Side-chain requirements of a nanobody interface with a DUF4352 protein

The target was a DUF4352 domain-containing protein from unclassified Verrucomicrobiota, and the sequence used may represent only one of its domains. The binding site spanned strands and loops, mixing hydrophobic and charged side chains.

Target sequence: MYGQQQDQSVEKRLSDLEKRVTALEKASPLSSPLNAASPTPALATKSPLELVAWDARLVRGEDSYDKYEISLTLKNNSDKDIKFIDATVQFADLLGSHIYDITFNPDHLIPAGQSITDTGQYPINQLMPEQARLAQMKKEDVKVTLVVSKLVFTDNSIGQYAP

Starting nanobody: QVQLAETGGGLVQPGGARTLSCAASESVSSLPIIGWYRQAPGKPRELVAEIYRRGTLRYGDSLKGRFTISRDNAANTVNLQMNNLAPEDTALYYCNALSVKDGIVRFYWGQGTQVTVSS

Backbone model:
């Protein structure tokens, strides 16, 4: 007679878990796009996210870390709020020769028509010549381009762009 | 492919509280955005709350401090604490995640968990 209560409780908890796993398997749609319409292919679509100013400085830490602190002032020229940015920050010299690229995916909501300034620290490996060159250059000797691949807006629509 | 499973729904008295949990098949700390939407019958789906990868939170406008979203990295869940529930909070609550892989942006949805606030 003893132990039957514990066995029944375990079996109930297992049965409840099995029901949850089954519901999870049924509740996990393969793919459910939220967008109402397929995007029309856009030839040479220019991003509405504009780089209006930038600044940078090299930051050295006590733990022998080198970091490039970058401030980007970004304006949202669209009529929709931006909640996700998939972009690259490209650094070149004044002759247009490539120096280095940084992946840019900040945690920012940028309301329609507004500007924000993002400040982030990016690791710099001074043993890599391209990164060392960037760290040593004066700001006025560097051209910065924001290349936006995708934006996600708060209505969950997706913009795709080309440079 | 991101799989999302909601738990914690059910019947609640007005003024009551409830915690919803979303379990994910990928790290909840690595997804760019993960959170909660809700849909009442005959109404459009609306944002309840979401968390960005680095911890920034966003809430739906009508929910003003009654709901709190949090991420539990050890359990790999995103939880929604709902307080002071009212009949207008009755809805199917969905977990949602934004994923970016190989340059492809995709949204993933759970099947939802029903919260019903009796009047």
């Amino acid at each position: 007679m003893y132990g039957q209560q514990q066995d029944q409780s375990v079996e109930k908890r297992l049965s409840d878990l099995e029901k949850r796993v089954t519901a999870l398997e049924k509740a996990s749609p393969l793919s459910s796009p939220l967008n109402a319409a397929s995007p029309t292919p856009a030839l040479a679509t220019k991003s509405p996210l504009e780089l209006v100013a930038w600044d940078a400085r090299l930051v050295r830490g006590e733990d022998s870390y080198d970091k490039y602190e970058i401030s980007l002032t970004l304006k949202n020229n669209s009529d929709k709020d931006i909640k996700f940015i998939d972009a690259t920050v490209q650094f070149a010299d004044l002759l247009g020769s490539h120096i280095y690229d940084i992946t840019f995916n900040p945690d920012h909501l940028i309301p329609a028509g507004q500007s924000i300034t993002d400040t982030g620290q990016y690791p710099i490996n001074q043993l890599m010549p391209e990164q060392a060159r960037l760290a040593q250059m004066k700001k006025e000797d560097v051209k910065v381009t924001l290349v936006v691949s995708k934006l996600v807006f708060t209505d969950n629509s997706i913009g795709q762009y080309a440079p | 492919q991101v799989q999302l499973a909601e738990t914690g729904g059910g019947l609640v008295q007005p003024g009551g509280a409830r915690t919803l949990s979303c379990a994910a098949s990928e790290s909840v700390s690595s997804l760019p955005i993960i959170g909660w939407y809700r849909q009442a019958p005959g109404k459009p789906r609306e944002l309840v709350a979401e968390i960005y990868r680095r911890g920034t939170l966003r809430y739906g406008d009508s929910l003003k401090g009654r709901f709190t979203i949090s991420r539990d990295n050890a359990a790999n869940t995103v939880n929604l604490q709902m307080n002071n529930l009212a009949p207008e909070d009755t809805a199917l609550y969905y977990c949602n995640a934004l994923s970016v892989k190989d340059g492809i942006v995709r949204f993933y949805w759970g099947q939802g968990t029903q919260v019903t606030v009796s009047s």

Numbering ran sequentially along each chain, without an antibody scheme. In the starting design, the binder's CDR2 lay against target K83, D107 and L109, while CDR3 covered target F84, K150, V152, N156 and I158. All structures and effects reported here came from computational prediction, and none was measured.

Each variant was built on the current lead, initially the starting design, and its edits were carried forward only if it took the lead. Edited residues always belonged to the binder and their contact partners to the target. Because edits came in threes, none could be assigned sole responsibility for an outcome.

The first variant was Y52→H + T56→M + L98→I. In CDR2, Y52 hydrogen-bonded to the target's K83 backbone and, like T56, touched D107; in CDR3, L98 rested on F84 and V152. Predicted binding was greatly weakened. H52 lost the hydrogen bond, M56 additionally reached H108, and I98 only grazed the target, so looser hydrophobic packing may have contributed.

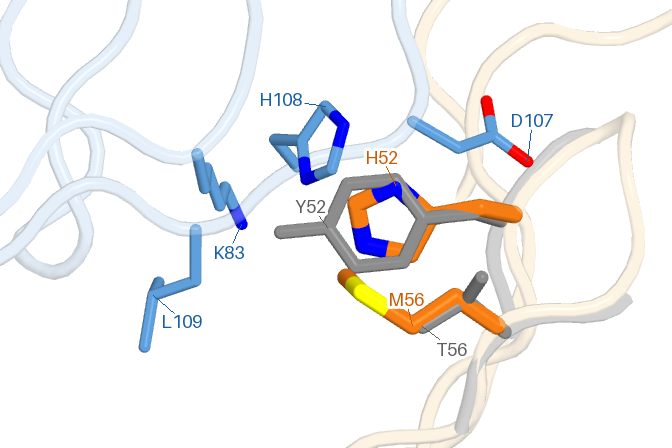
Y52→H and T56→M near target K83, D107 and H108, with old side chains in gray, new ones in orange and target residues in blue. These views use one predicted model apiece and draw its polar contacts as dashes; a bond that most other predictions lack is treated as absent in the text.

Y52→G + R53→L + V100→T altered the same tyrosine, an arginine that brushed target D107, and a valine against F84. With these in place, the binder was predicted to underperform the current lead badly. No reliable pose emerged, perhaps partly because glycine left nothing to cover target K83.

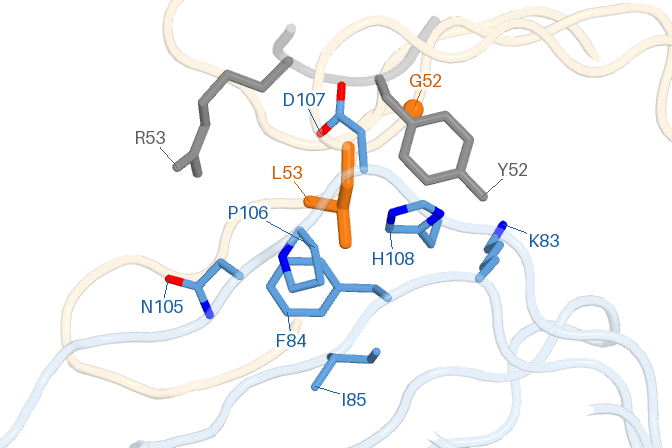
Y52→G and R53→L overlaid on the earlier pose, near target K83 and D107.

Y52→F + I104→D + V105→F paired that tyrosine with two CDR3 positions: I104 had no stable partner, and V105 touched target K150 and I158. The model expected binding to rise, and this variant became the current lead. F52 still lay against K83 and D107 without the hydrogen bond, D104 remained unpaired, and F105 spread over F84, D86, K150, V152 and I158. The broader aromatic coverage plausibly outweighed the hydrogen bonds lost as the pose shifted.

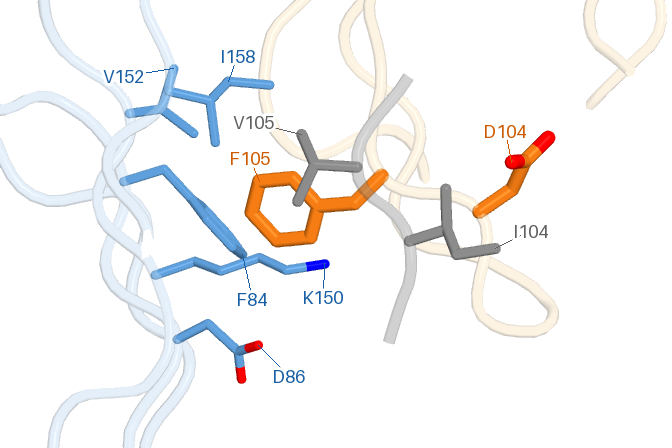
V105→F and I104→D near target F84, D86, K150, V152 and I158.

In L31→M + V100→A + F107→I, L31 of CDR1 had no lasting contact, V100 touched target F84, and F107 touched V152 and N156. Predicted binding improved, and these edits also entered the current lead. M31 and A100 made no steady contacts, while I107 settled on N156 and I158. Binder D104 gained a salt bridge to K150, and F105 moved off V152 and I158 toward target N105. The smaller side chains may have allowed CDR3 to reseat.

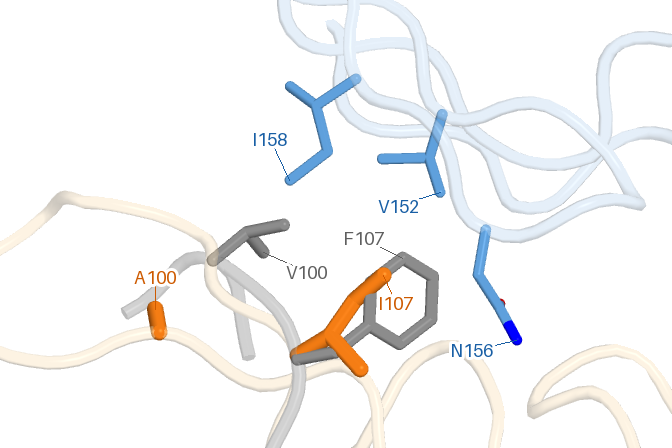
F107→I and V100→A near target V152, N156 and I158, with the old binder overlaid on the new pose.

F52→Y + R58→H + K101→A changed the ring against target K83 and D107, an arginine touching L109 and T154 close to the like-charged K83, and an unengaged lysine. The modelled binder fell far short of the current lead. Y52 regained its hydrogen bond, but H58 lost T154. Binder R53 also lost the lead's bonds to target N105 and D107, probably a costly exchange.

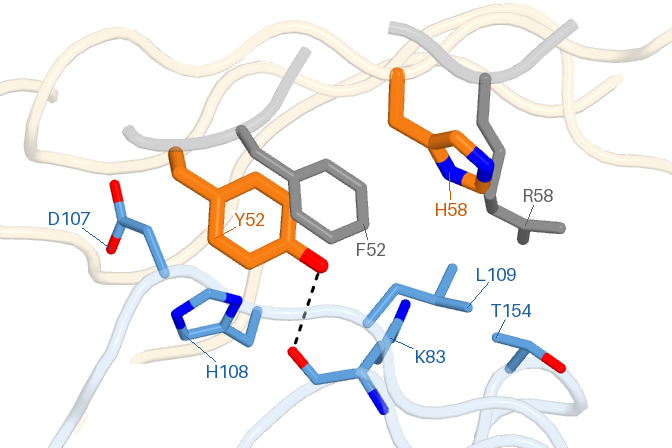
F52→Y and R58→H near target K83, D107, L109 and T154.

D104→V + F105→I + I107→F replaced the salt bridge partner of target K150, the ring on F84, D86 and N105, and the contact with N156 and I158. Binding was expected to fall steeply. No dependable pose was found, possibly because the charge pair and the ring at 105 were removed together.

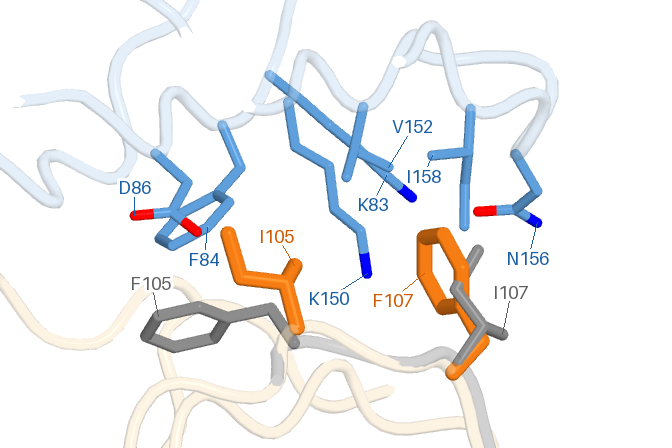
F105→I and I107→F overlaid on the earlier pose, near target F84, D86, N156 and I158.

For N96→D + G103→A + I107→W, the original N96 skimmed target N156, G103 had no stable partner, and I107 lay on N156 and I158. Predicted binding was much weaker. A103 and W107 gained hydrogen bonds to K150 and N156, respectively, but I158 was released and binder R53 lost its bonds. The bulky indole may have displaced the binder.

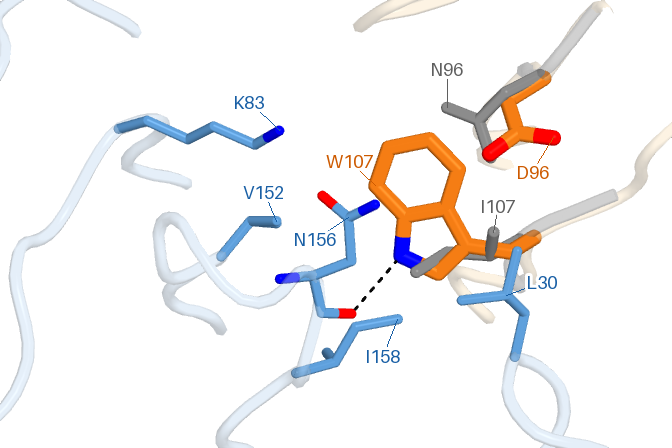
I107→W and N96→D near target V152, N156 and I158, with the old binder overlaid on the new pose.

R53→K + L98→I + I107→L conservatively replaced the arginine bonded to target N105 and D107, the leucine on F84 and V152, and the isoleucine on N156 and I158. The binder was predicted to trail the current lead. I98 kept both partners, but K53 hardly reached D107, L107 lost I158, and binder R54 lost its salt bridge to D118. Positive charge alone seemed a poor substitute for arginine's several hydrogen-bond donors.

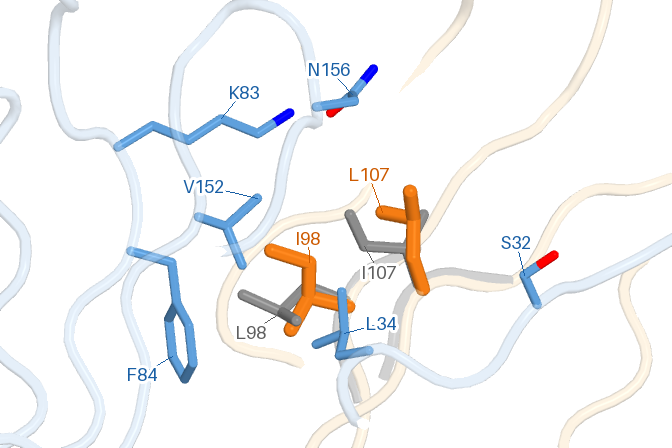
I107→L and L98→I near target F84, V152 and N156, with the old binder overlaid on the new pose.

R58→K + L98→F + D102→A involved residues touching target L109 and T154, F84 and V152, and, marginally, G3, respectively. The model expected a large drop in binding. It gave no trustworthy pose, so crowding by the new ring at 98 remained a conjecture.

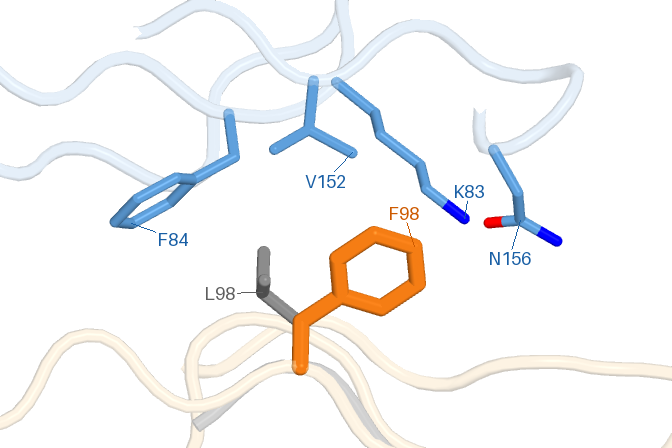
L98→F overlaid on the earlier pose, near target F84 and V152.

F52→P + D104→E + F105→L changed the rings over target K83 and F84 and the acid paired with K150. Predicted binding weakened. E104 preserved the salt bridge, but P52 lost K83, L105 lost D86 and N105, and binder R53 lost its salt bridge. The smaller side chains probably covered the site less well.

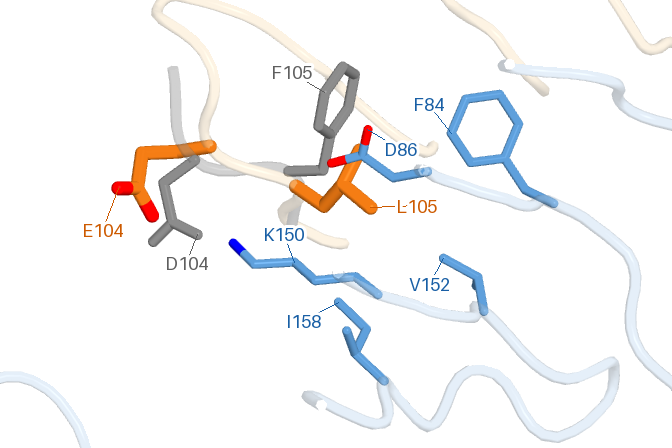
F105→L and D104→E near target F84, D86 and K150, with the old binder overlaid on the new pose.

K101→R + G103→D + I107→F altered two unengaged residues and the isoleucine on target N156 and I158. With these edits, the modelled binder underperformed the current lead. R101 and D103 found no partners, F107 exchanged I158 for V152, and binder R53 again lost its bonds. As with tryptophan, a ring at 107 may have shifted the pose at CDR2's expense.

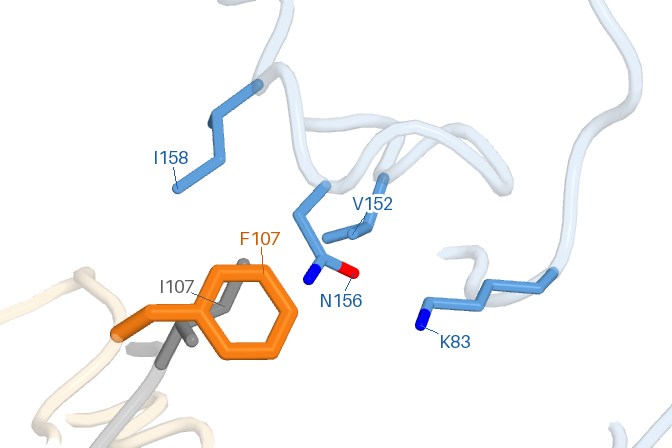
I107→F near target V152, N156 and I158.

F52→Y + R54→K + F105→I replaced both rings, over target K83 and F84, and an arginine engaging P106, D107, H108 and D118. Binding was expected to fall. Y52 kept its packing and K54 the D118 salt bridge, but the hydrogen bond to H108 disappeared. I105 lost target N105, while binder D104 and I107 lost their partners, suggesting a loosened CDR3.

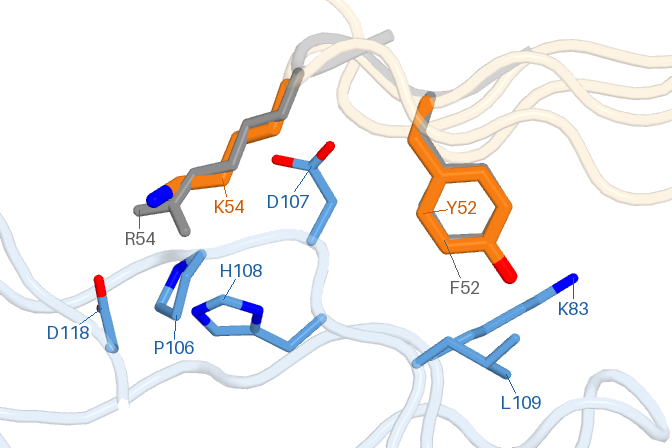
R54→K and F52→Y near target K83, D107, H108 and D118.

R53→I + R58→F + K101→N removed three positive charges: one paired with target D107, one beside L109 and T154, and one unengaged. Predicted binding was severely weakened. The binder adopted a different pose, with I53 scarcely touching D107 and F58 retaining only L109. Isoleucine's inability to pair with an acid was a likely factor.

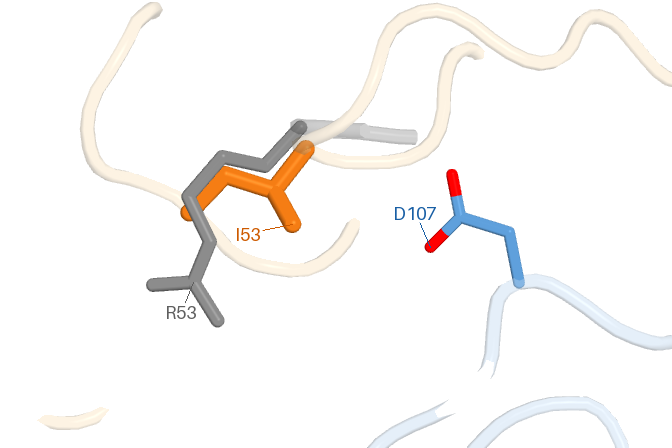
R53→I near target D107, with the old binder overlaid on the new pose.

R58→I + D104→K + F105→V changed the contacts with target L109 and T154, with K150, and with F84, D86 and N105, respectively. The binder was predicted to lag far behind the current lead. I58 only brushed L109, K104 had no partner, and V105 touched K150 alone. Lost packing and charge reversal near K150 plausibly both mattered.

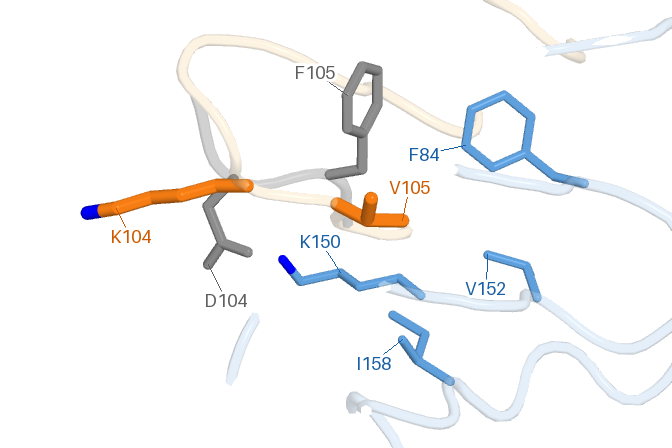
F105→V and D104→K near target F84 and K150, with the old binder overlaid on the new pose.

In E50→Q + D102→L + F105→K, E50 had formed a salt bridge with target K83, D102 had grazed G3, and F105 had covered F84. The model expected binding to fall sharply. No credible pose resulted; neutralizing the partner of K83 and introducing a lysine near K150 may each have been unfavorable.

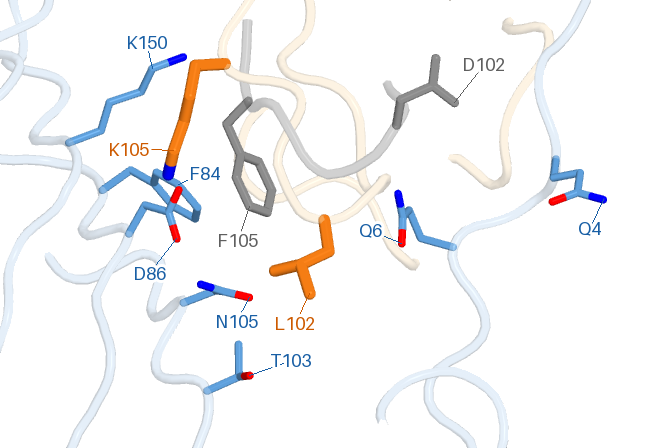
F105→K and D102→L overlaid on the earlier pose, near target F84, D86 and K150.

P32→M + G103→W + F105→R replaced a CDR1 proline against target F84 and D107, an unengaged glycine, and the ring on F84. Predicted binding was greatly reduced. Without a reliable pose, contacts offered no explanation, although arginine would be expected to suit hydrophobic F84 less well than phenylalanine.

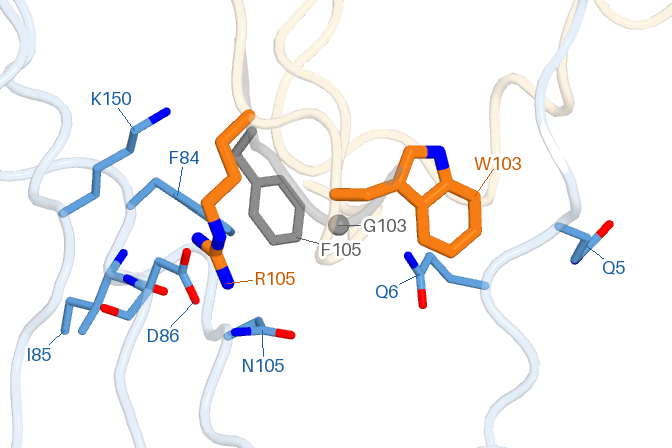
F105→R and G103→W overlaid on the earlier pose, near target F84, D86 and K150.

P32→Y + R53→L + R54→H changed that proline and the arginines paired with target D107 and D118. The modelled binder underperformed the current lead. Y32 kept F84, and CDR2 gained backbone hydrogen bonds to D107, but these apparently did not compensate for the loss of both salt bridges.

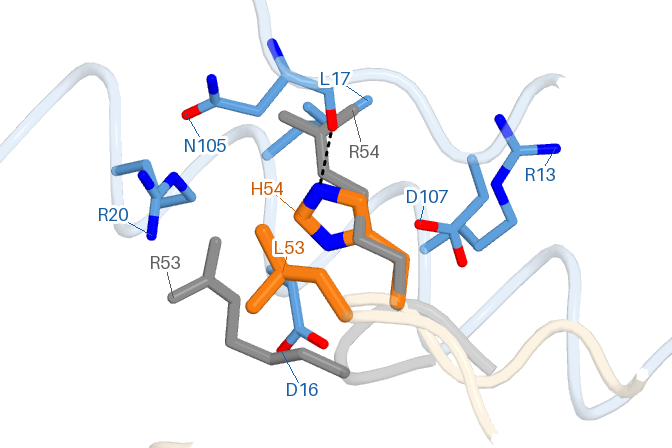
R54→H and R53→L near target N105 and D107, with the old binder overlaid on the new pose.

K101→I + D104→Q + I107→S altered the unengaged lysine, the partner of target K150, and the contact with N156 and I158. Binding was expected to drop substantially. Q104 only grazed K150, neither I101 nor S107 held a contact, and binder R53 lost its bonds. Glutamine lacked the charge, and serine probably the hydrophobic bulk, to hold CDR3 in place.

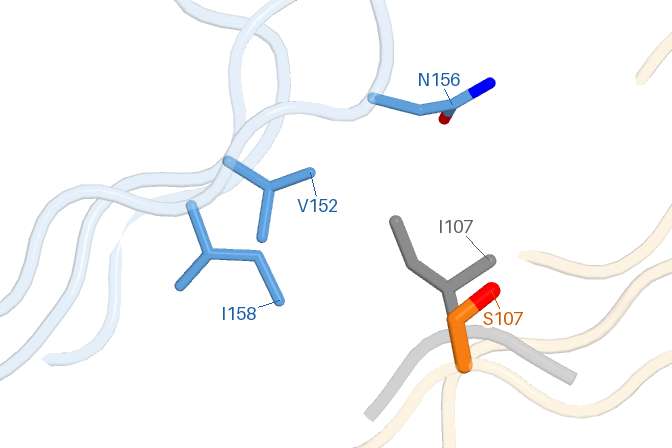
I107→S near target V152, N156 and I158.

The best design overall carried L31→M + Y52→F + V100→A + I104→D + V105→F + F107→I. It was predicted to bind far better than the start, with a confidently modelled interface.

Final nanobody: QVQLAETGGGLVQPGGARTLSCAASESVSSMPIIGWYRQAPGKPRELVAEIFRRGTLRYGDSLKGRFTISRDNAANTVNLQMNNLAPEDTALYYCNALSAKDGDFRIYWGQGTQVTVSS

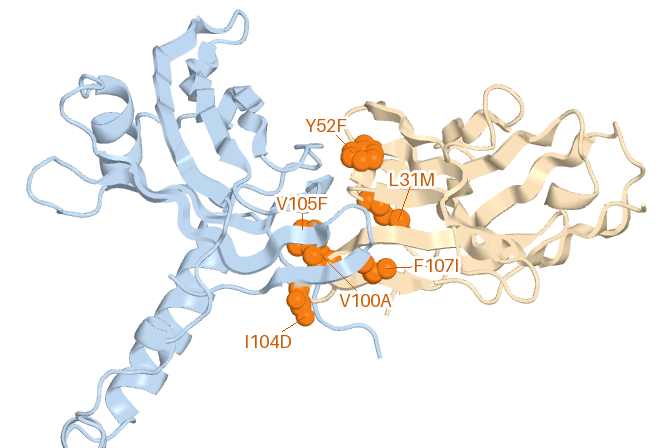
The final complex, with the target in pale blue, the binder in pale orange and side chains differing from the start as orange spheres.

Taken together, the predictions favored complementary charges around a hydrophobic patch. Binder E50 and D104 paired with target K83 and K150, and binder R53 and R54 with target D107 and D118. Packing was best served by phenylalanine at binder positions 52 and 105, leucine at 98 against target F84 and V152, and isoleucine at 107 against target N156 and I158. Binder P32 and R58 completed the coverage, the latter despite its proximity to target K83. Within the limits of grouped edits, the predictions argued against replacing the CDR2 arginines, neutralizing E50 or D104, placing smaller or basic residues at 105, and putting a ring or a small polar side chain at 107.